# Mutations in a minibinder against Variovorax cellulose synthase

A phenylalanine on a strand of Variovorax cellulose synthase lay at the heart of the binding site, where the first and third helices of a 63-residue minibinder converged. A binder loop then crossed to a neighbouring hydrophobic patch, occupied by the fourth helix.

Target sequence: METGATFIDYYDKKSCSSQWLEFNRGMAAELSAGLPPEDLRQLFCRVGQHFAQALPIPPCRTLEELQDRFNEHWDRIDWGFTVLSEESDGVAITHACSPIAMAFGPETTGWSVGFFEGVYQAWFDSQRMPASLRVQALKTAAAQGEPRVDLRLSKVAA

Starting binder sequence: MSLFELLSTKEGRKILYEEAEKLAEKGKYDPNFAEILELAELQDENPSKGEDIPEAFYKVLNR

Folding the sequences together gives this model.
Amino acid sequence: METGATFIDYYDKKSCSSQWLEFNRGMAAELSAGLPPEDLRQLFCRVGQHFAQALPIPPCRTLEELQDRFNEHWDRIDWGFTVLSEESDGVAITHACSPIAMAFGPETTGWSVGFFEGVYQAWFDSQRMPASLRVQALKTAAAQGEPRVDLRLSKVAA
Amino acid sequence: MSLFELLSTKEGRKILYEEAEKLAEKGKYDPNFAEILELAELQDENPSKGEDIPEAFYKVLNR
């Protein structure tokens, strides 16, 4: 069994379909020319909310169960993998092997990560997350164009 | 075997660690595979994922 070759092939397949690649990048370029990054981030957050509504998560008891339900969706569409962590100051969300930088261009990840903010916010809201908690992408990962996106549940600032 | 199946179980993560040893012995580095290994390690390090979701929310609220 050639496990190592399988992983290399798997990761190389994390590209956007050729049917959509140039369209997505052309759309991203036009949006970037016309709107500030904060507005684009909010736009993609709303896209993420629509995505989550189409792919609902049933009530879960534990973070481990919730992670599994998220990853059933991600695995089916080849959108990477989520790891949930409880840390001393919050719940961390790590999304790895994301296709978003390839799909829209690596220069967009500072605002296109808003998609994941919207998805995870809506999914956690479906698990009765208090309204005072929000999901936000961490600036370091979002600014670097990496396929890994780190997010955190935190209190809403007043 | 899907990425979900490989990362979700201890057996799957063992396969990842064994492959990493083989690549290291050959002097090969693959940053994409390294990312997957970091996820496997994070999953092994995080035993508290069995906590109830409401308790996780309350911990964030009360910090």

All structures and changes in binding described here were predicted, not measured. The central phenylalanine, target F81, contacted binder L3, F4, L7, L39 and Q43. Each mutant was compared with the baseline, the best design up to that point, and its mutations were discarded unless stated otherwise.

## K49P

K49P was a loss for predicted binding. In the binder loop, K49 had made backbone hydrogen bonds with target L63 and E64 and a hydrogen bond to Q67. Proline rested against L63 but kept only the bond to E64. Its ring restricts the backbone and removes the amide hydrogen, which may have suited this loop poorly.

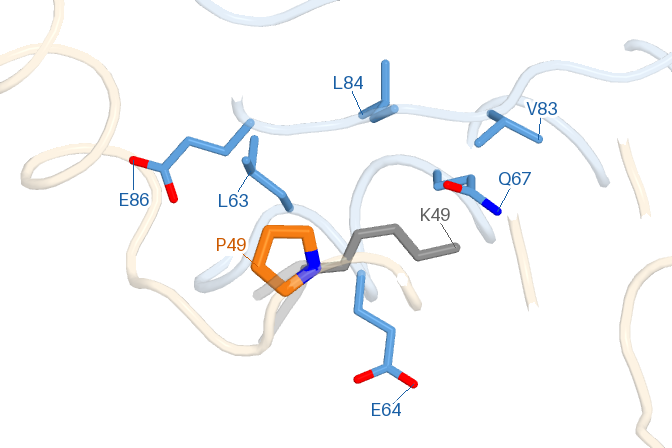
K49P near target L63, E64 and Q67, with the old side chain in gray, the new one in orange and target residues in blue. The close-ups each come from a single predicted structure, whose polar contacts are dashed; the text follows the consensus of the predictions, so the two can differ.

## F33Q, E51L and D52T

Judged against the baseline, F33Q, E51L and D52T improved predicted binding. In the loop, L51 preserved the backbone bond to target L63 while removing a negative charge beside target E86. Q33 in helix 3 still contacted target F7, and loop residue 52 still only grazed target R61 and T62. Relief of charge repulsion was a plausible cause, although no mutation was tested alone. All three were carried forward.

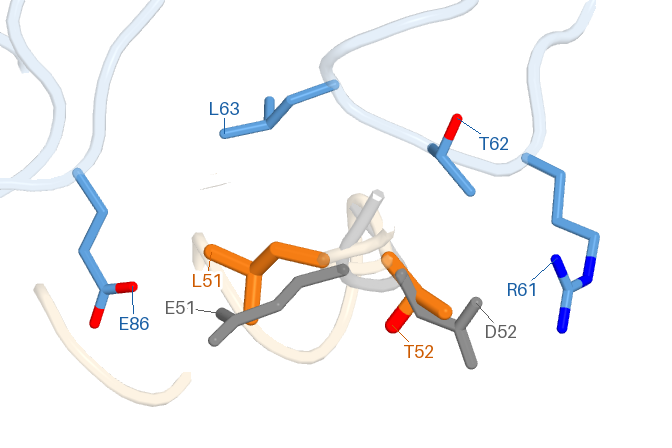
E51L and D52T beside target R61, T62, L63 and E86.

## L3Q, Q33T and V60Y

Versus the baseline, the L3Q, Q33T and V60Y mutant was expected to bind far more weakly. It could not be placed reliably on the target, so its contacts were unknown. Previously, binder L3 had touched target Y10, G80 and C97, Q33 had touched F7, and V60 had met G90, L133 and S154. Added polarity in helix 1 or bulk in helix 4 may have disrupted this packing.

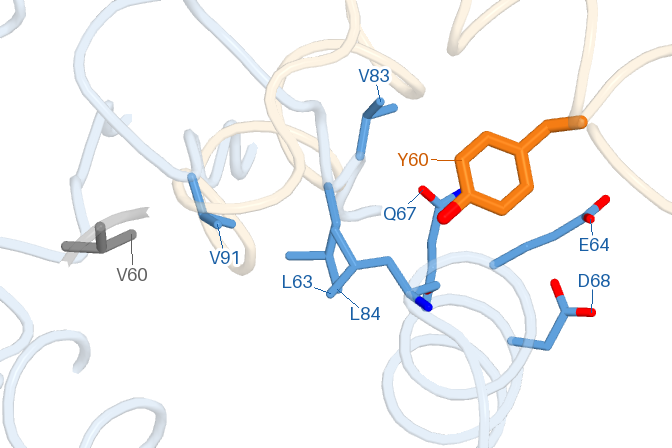
V60Y laid onto the earlier design's pose, near target L63, L84 and V91.

## S8Y, G50S and L51T

S8Y, G50S and L51T amounted to a large loss in computed binding. Y8 in helix 1 reached target N71, T51 added a hydrogen bond to target E86, and loop residue 50 stayed at the fringe of target T62. These local gains did not explain the result. Elsewhere, binder E35 lost its contact with target A96 and its bond to the C97 backbone, which may have contributed.

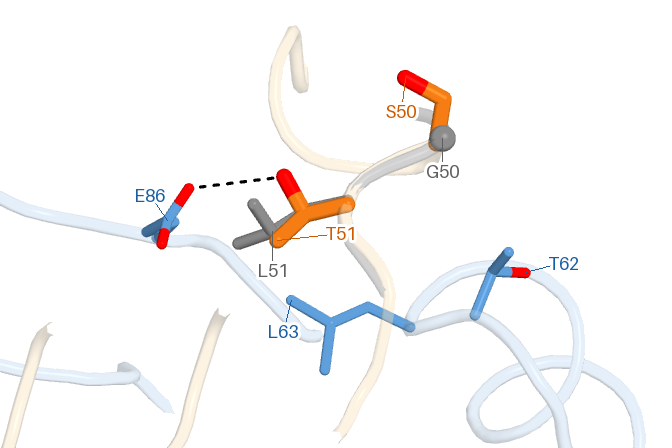
L51T and G50S beside target T62, L63 and E86.

## L3P, E35D and L61Y

Relative to the baseline, L3P, E35D and L61Y greatly diminished modelled binding. In helix 3, the shorter D35 gave up hydrogen bonds to target Y11 and C97 and sat near the like-charged E146. Binder P3 exchanged target G80 and C97 for F81, while Y61 in helix 4 left the nonpolar target P130 and L133 for S132. Any of these changes could have been costly.

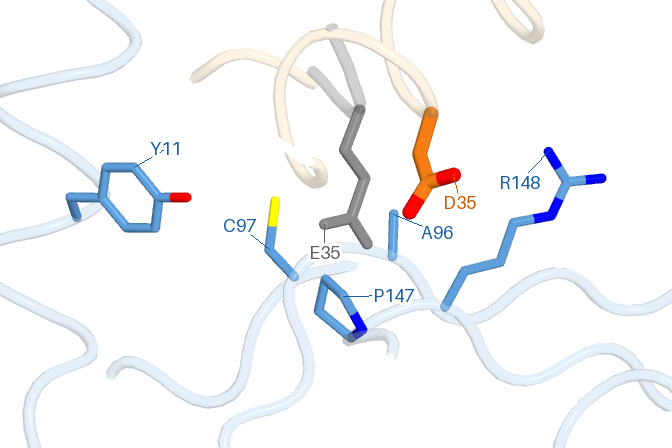
E35D among target Y11, A96, C97, P147 and R148.

## K49P in the Q33, L51 and T52 background

On this baseline, the K49P mutant was predicted to be a far weaker binder, and no dependable bound structure emerged. Here K49 had only leaned on target E64, so the hydrogen bonds lost earlier could not account for both results. Poor tolerance of proline's backbone geometry was consistent with both.

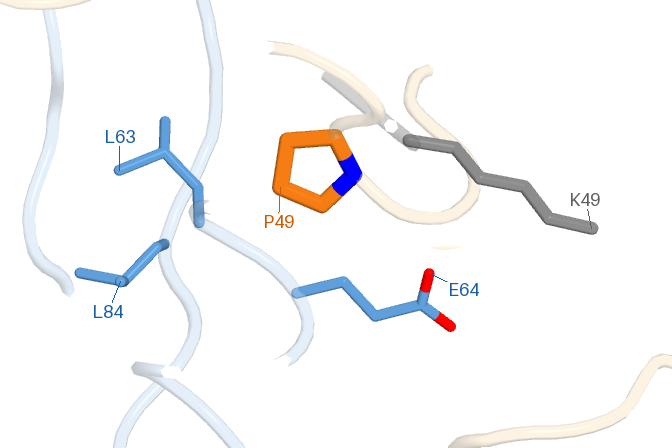
K49P with target L63, E64 and L84.

## L42S

L42S was a setback for predicted binding. Leucine in helix 3 had covered target V83 and T94, whereas serine made no lasting contact. A small polar side chain probably could not reach or shield the methyl groups of these strand residues.

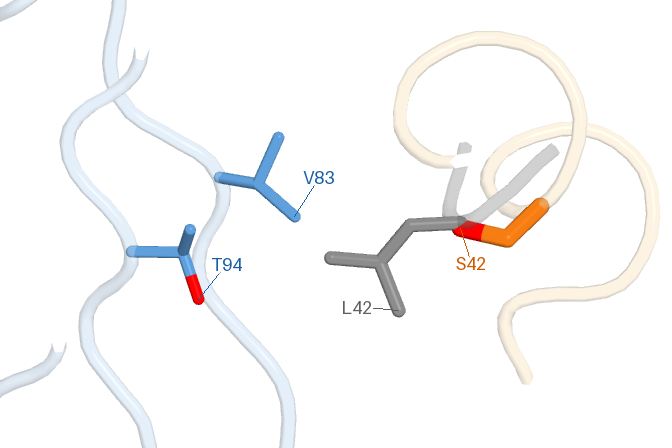
L42S opposite target V83 and T94.

## A56W

Judged against the baseline, A56W sharply reduced computed binding. Alanine in helix 4 had sat against target L63. Tryptophan also reached target E86, G90 and V91, while binder L51 lost its contact with E86. The indole probably crowded a space suited to a small side chain, despite touching more of the target.

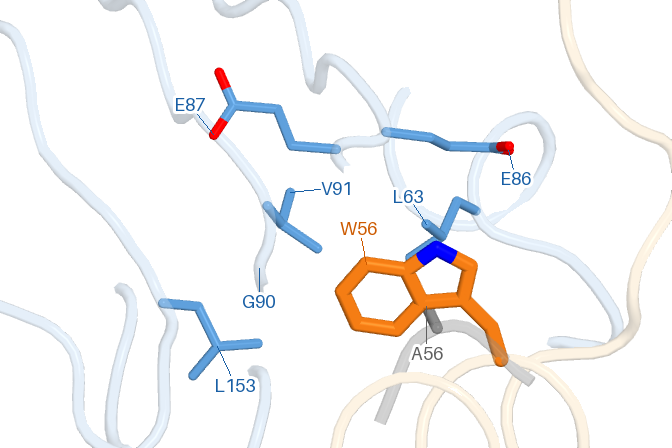
A56W among target L63, E86, G90 and V91.

## N32Y, L39M and K59N

Versus the baseline, the N32Y, L39M and K59N mutant was predicted to be the stronger binder. In helix 3, M39 retained target F81 and A96 and added T82, V83 and T94, suggesting that flexible methionine fitted the strand surface well. Y32 lost a backbone bond to target Y11 but extended its packing to D12 and P147. In helix 4, N59 replaced a salt bridge to target E86 with a hydrogen bond. Their contributions could not be separated, and all three entered the baseline.

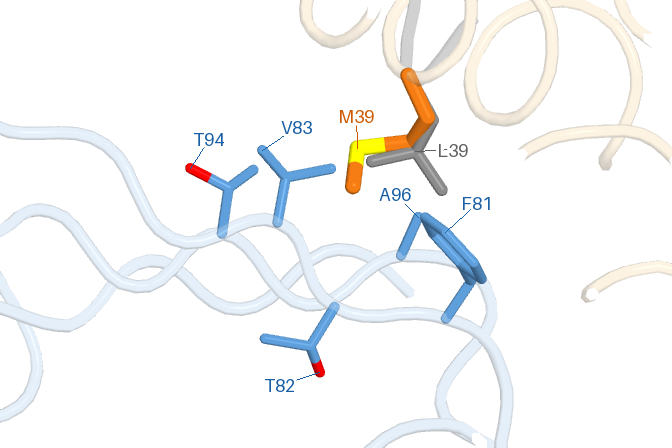
L39M over target F81, T82, V83, T94 and A96.

## L42N, Q43N and L51Y

L42N, Q43N and L51Y were a major loss for modelled binding. Binder N42 let go of target V83 and T94, as serine had. The shorter N43 kept its hydrogen bond to target Q67 but no longer reached F81, while Y51 added packing against target L63. Reduced coverage of the strands by helix 3 was a likely contributor.

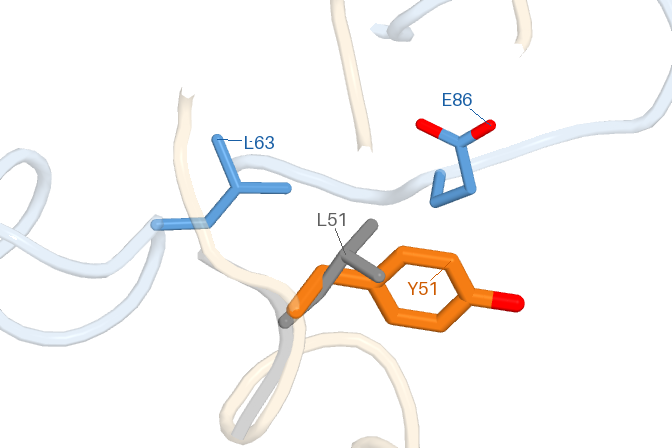
L51Y beside target L63 and E86.

## L3A

Compared with the baseline, L3A greatly weakened predicted binding. Leucine had contacted target Y11, G80 and F81, whereas alanine reached only Y11. The adjacent binder F4 also lost its packing on target E72 and its backbone bond to D75. The larger side chain therefore appeared to help seat helix 1.

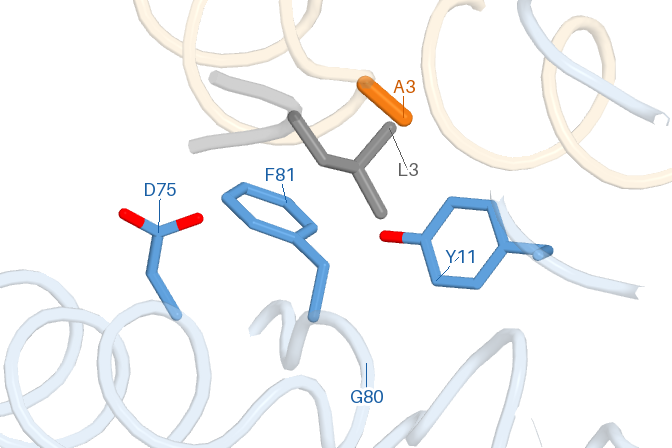
L3A near target Y11, D75, G80 and F81.

## E19T, N46Y and L51F

The E19T, N46Y and L51F mutant was expected to bind much more weakly than the baseline. In the loop, Y46 stayed against target S85 but lost asparagine's hydrogen bond to the L84 backbone. T19 in helix 2 still touched target G4, and F51 retained target L63 and E86. The missing bond offered one explanation, although N46Y was not tested alone.

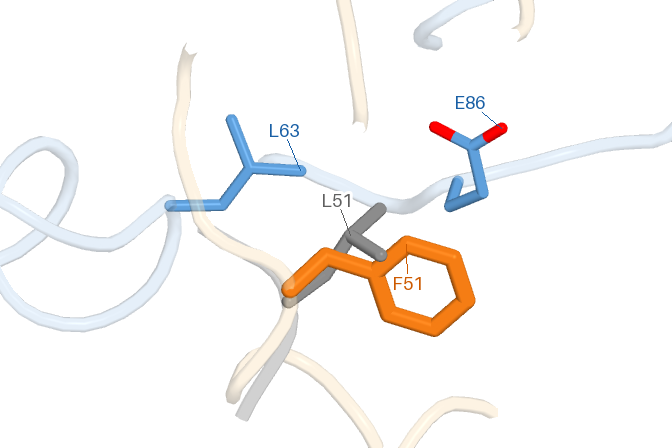
L51F beside target L63 and E86.

## I53A

I53A cost a great deal of predicted binding. At the start of helix 4, isoleucine had nestled among target C60, R61, T62, L63 and L66. Alanine kept the backbone hydrogen bond with R61 but none of that packing, suggesting that the site needed a substantial hydrophobic side chain.

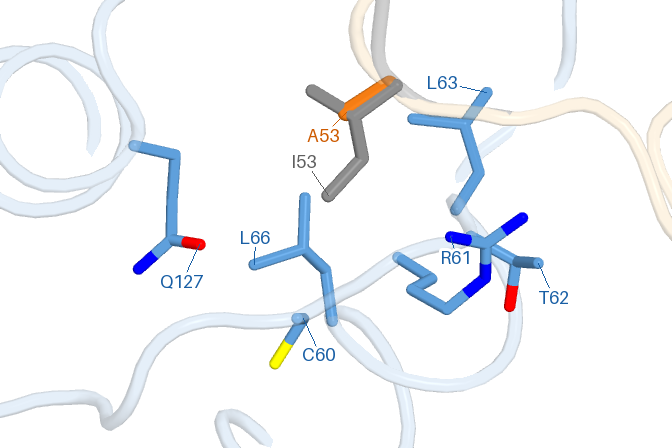
I53A among target C60, R61, T62, L63 and L66.

## L42S, T52D and V60A

Judged against the baseline, L42S, T52D and V60A conferred much poorer computed binding. Binder A60 retained target L133 but lost G90, L153 and S154. S42 merely brushed target V83, and residue 52 remained peripheral. L42S had already been unfavourable alone, and looser packing of helix 4 may have compounded it.

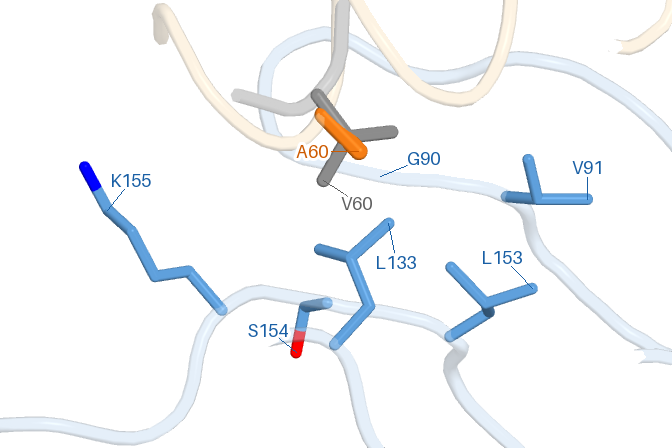
V60A near target G90, L133, L153 and S154.

## L16I

Versus the baseline, the L16I mutant was modelled as the stronger binder. Neither side chain at this helix 2 position made a persistent target contact, so direct packing did not explain the gain. Elsewhere, binder P31 gained contact with target P147, and the binder L61 backbone bonded to target K155, possibly through a shift in helix packing. L16I was retained.

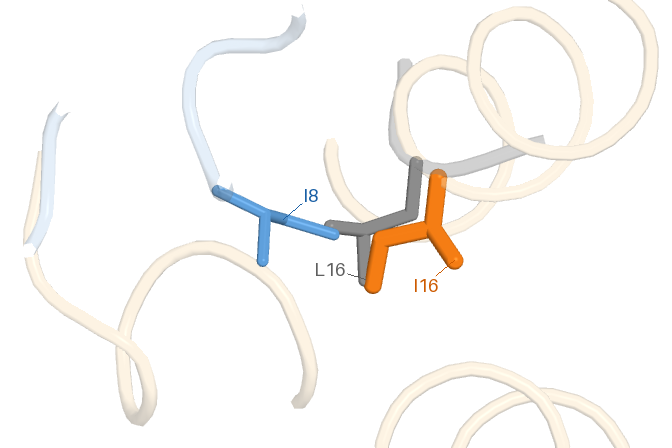
L16I with target I8.

## L3A, F4Y and P31E

L3A, F4Y and P31E were a large setback for predicted binding. In helix 1, Y4 kept target N71 and D75 but lost D68, E72 and F81, and A3 exchanged target G80 for Y10 while still touching F81. E31 in helix 3 remained against target P147. L3A alone had been very costly, so the effects of its companions stayed unresolved.

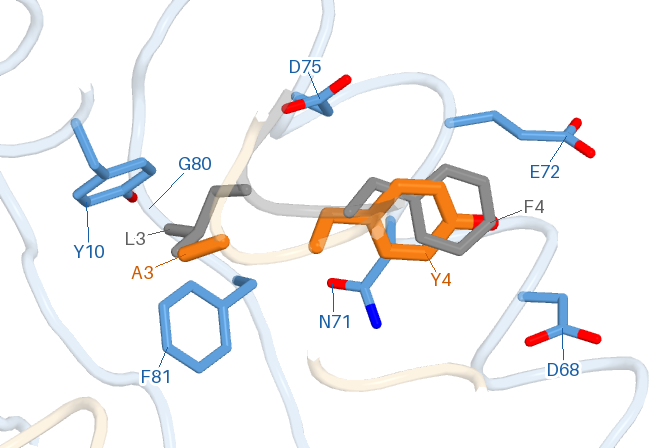
F4Y and L3A near target Y10, D68, N71, E72, D75, G80 and F81.

## The final design and what the target favoured

The best design combined L16I, N32Y, F33Q, L39M, E51L, D52T and K59N. It was predicted to bind far better than the start, with a confidently modelled interface.

Final binder sequence: MSLFELLSTKEGRKIIYEEAEKLAEKGKYDPYQAEILEMAELQDENPSKGLTIPEAFYNVLNR

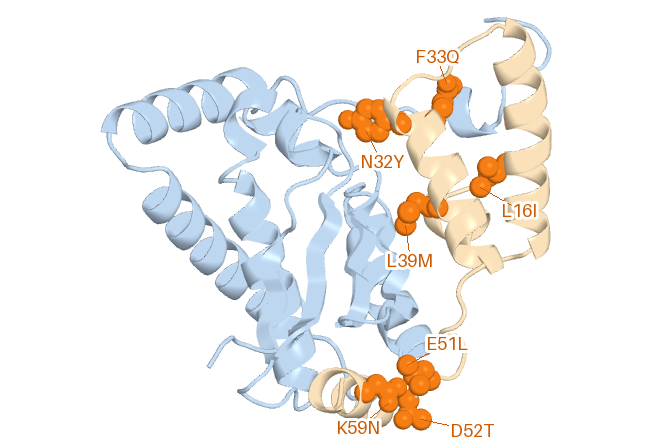
The final complex, with the target in pale blue, the binder in pale orange and side chains that differ from the start as orange spheres.

The predictions favoured sizeable hydrophobic side chains at binder L3 against target F81, L42 over target V83 and T94, and I53 beside target L63 and L66. They also favoured a small residue at binder position 56. Single mutations supported each of these preferences.

Combined mutations gave less certain support to binder F4 and M39 around target F81, Y32 near target P147, and V60 and L61 against target L133. They were also consistent with an uncharged leucine at binder position 51 beside target E86, and with keeping the hydrogen bonds from binder E35, Q43 and N46 to target C97, Q67 and L84, respectively. In the binder, the predictions argued most directly against proline at 49, tryptophan at 56, a small polar residue at 42, and truncation to alanine at 3 or 53.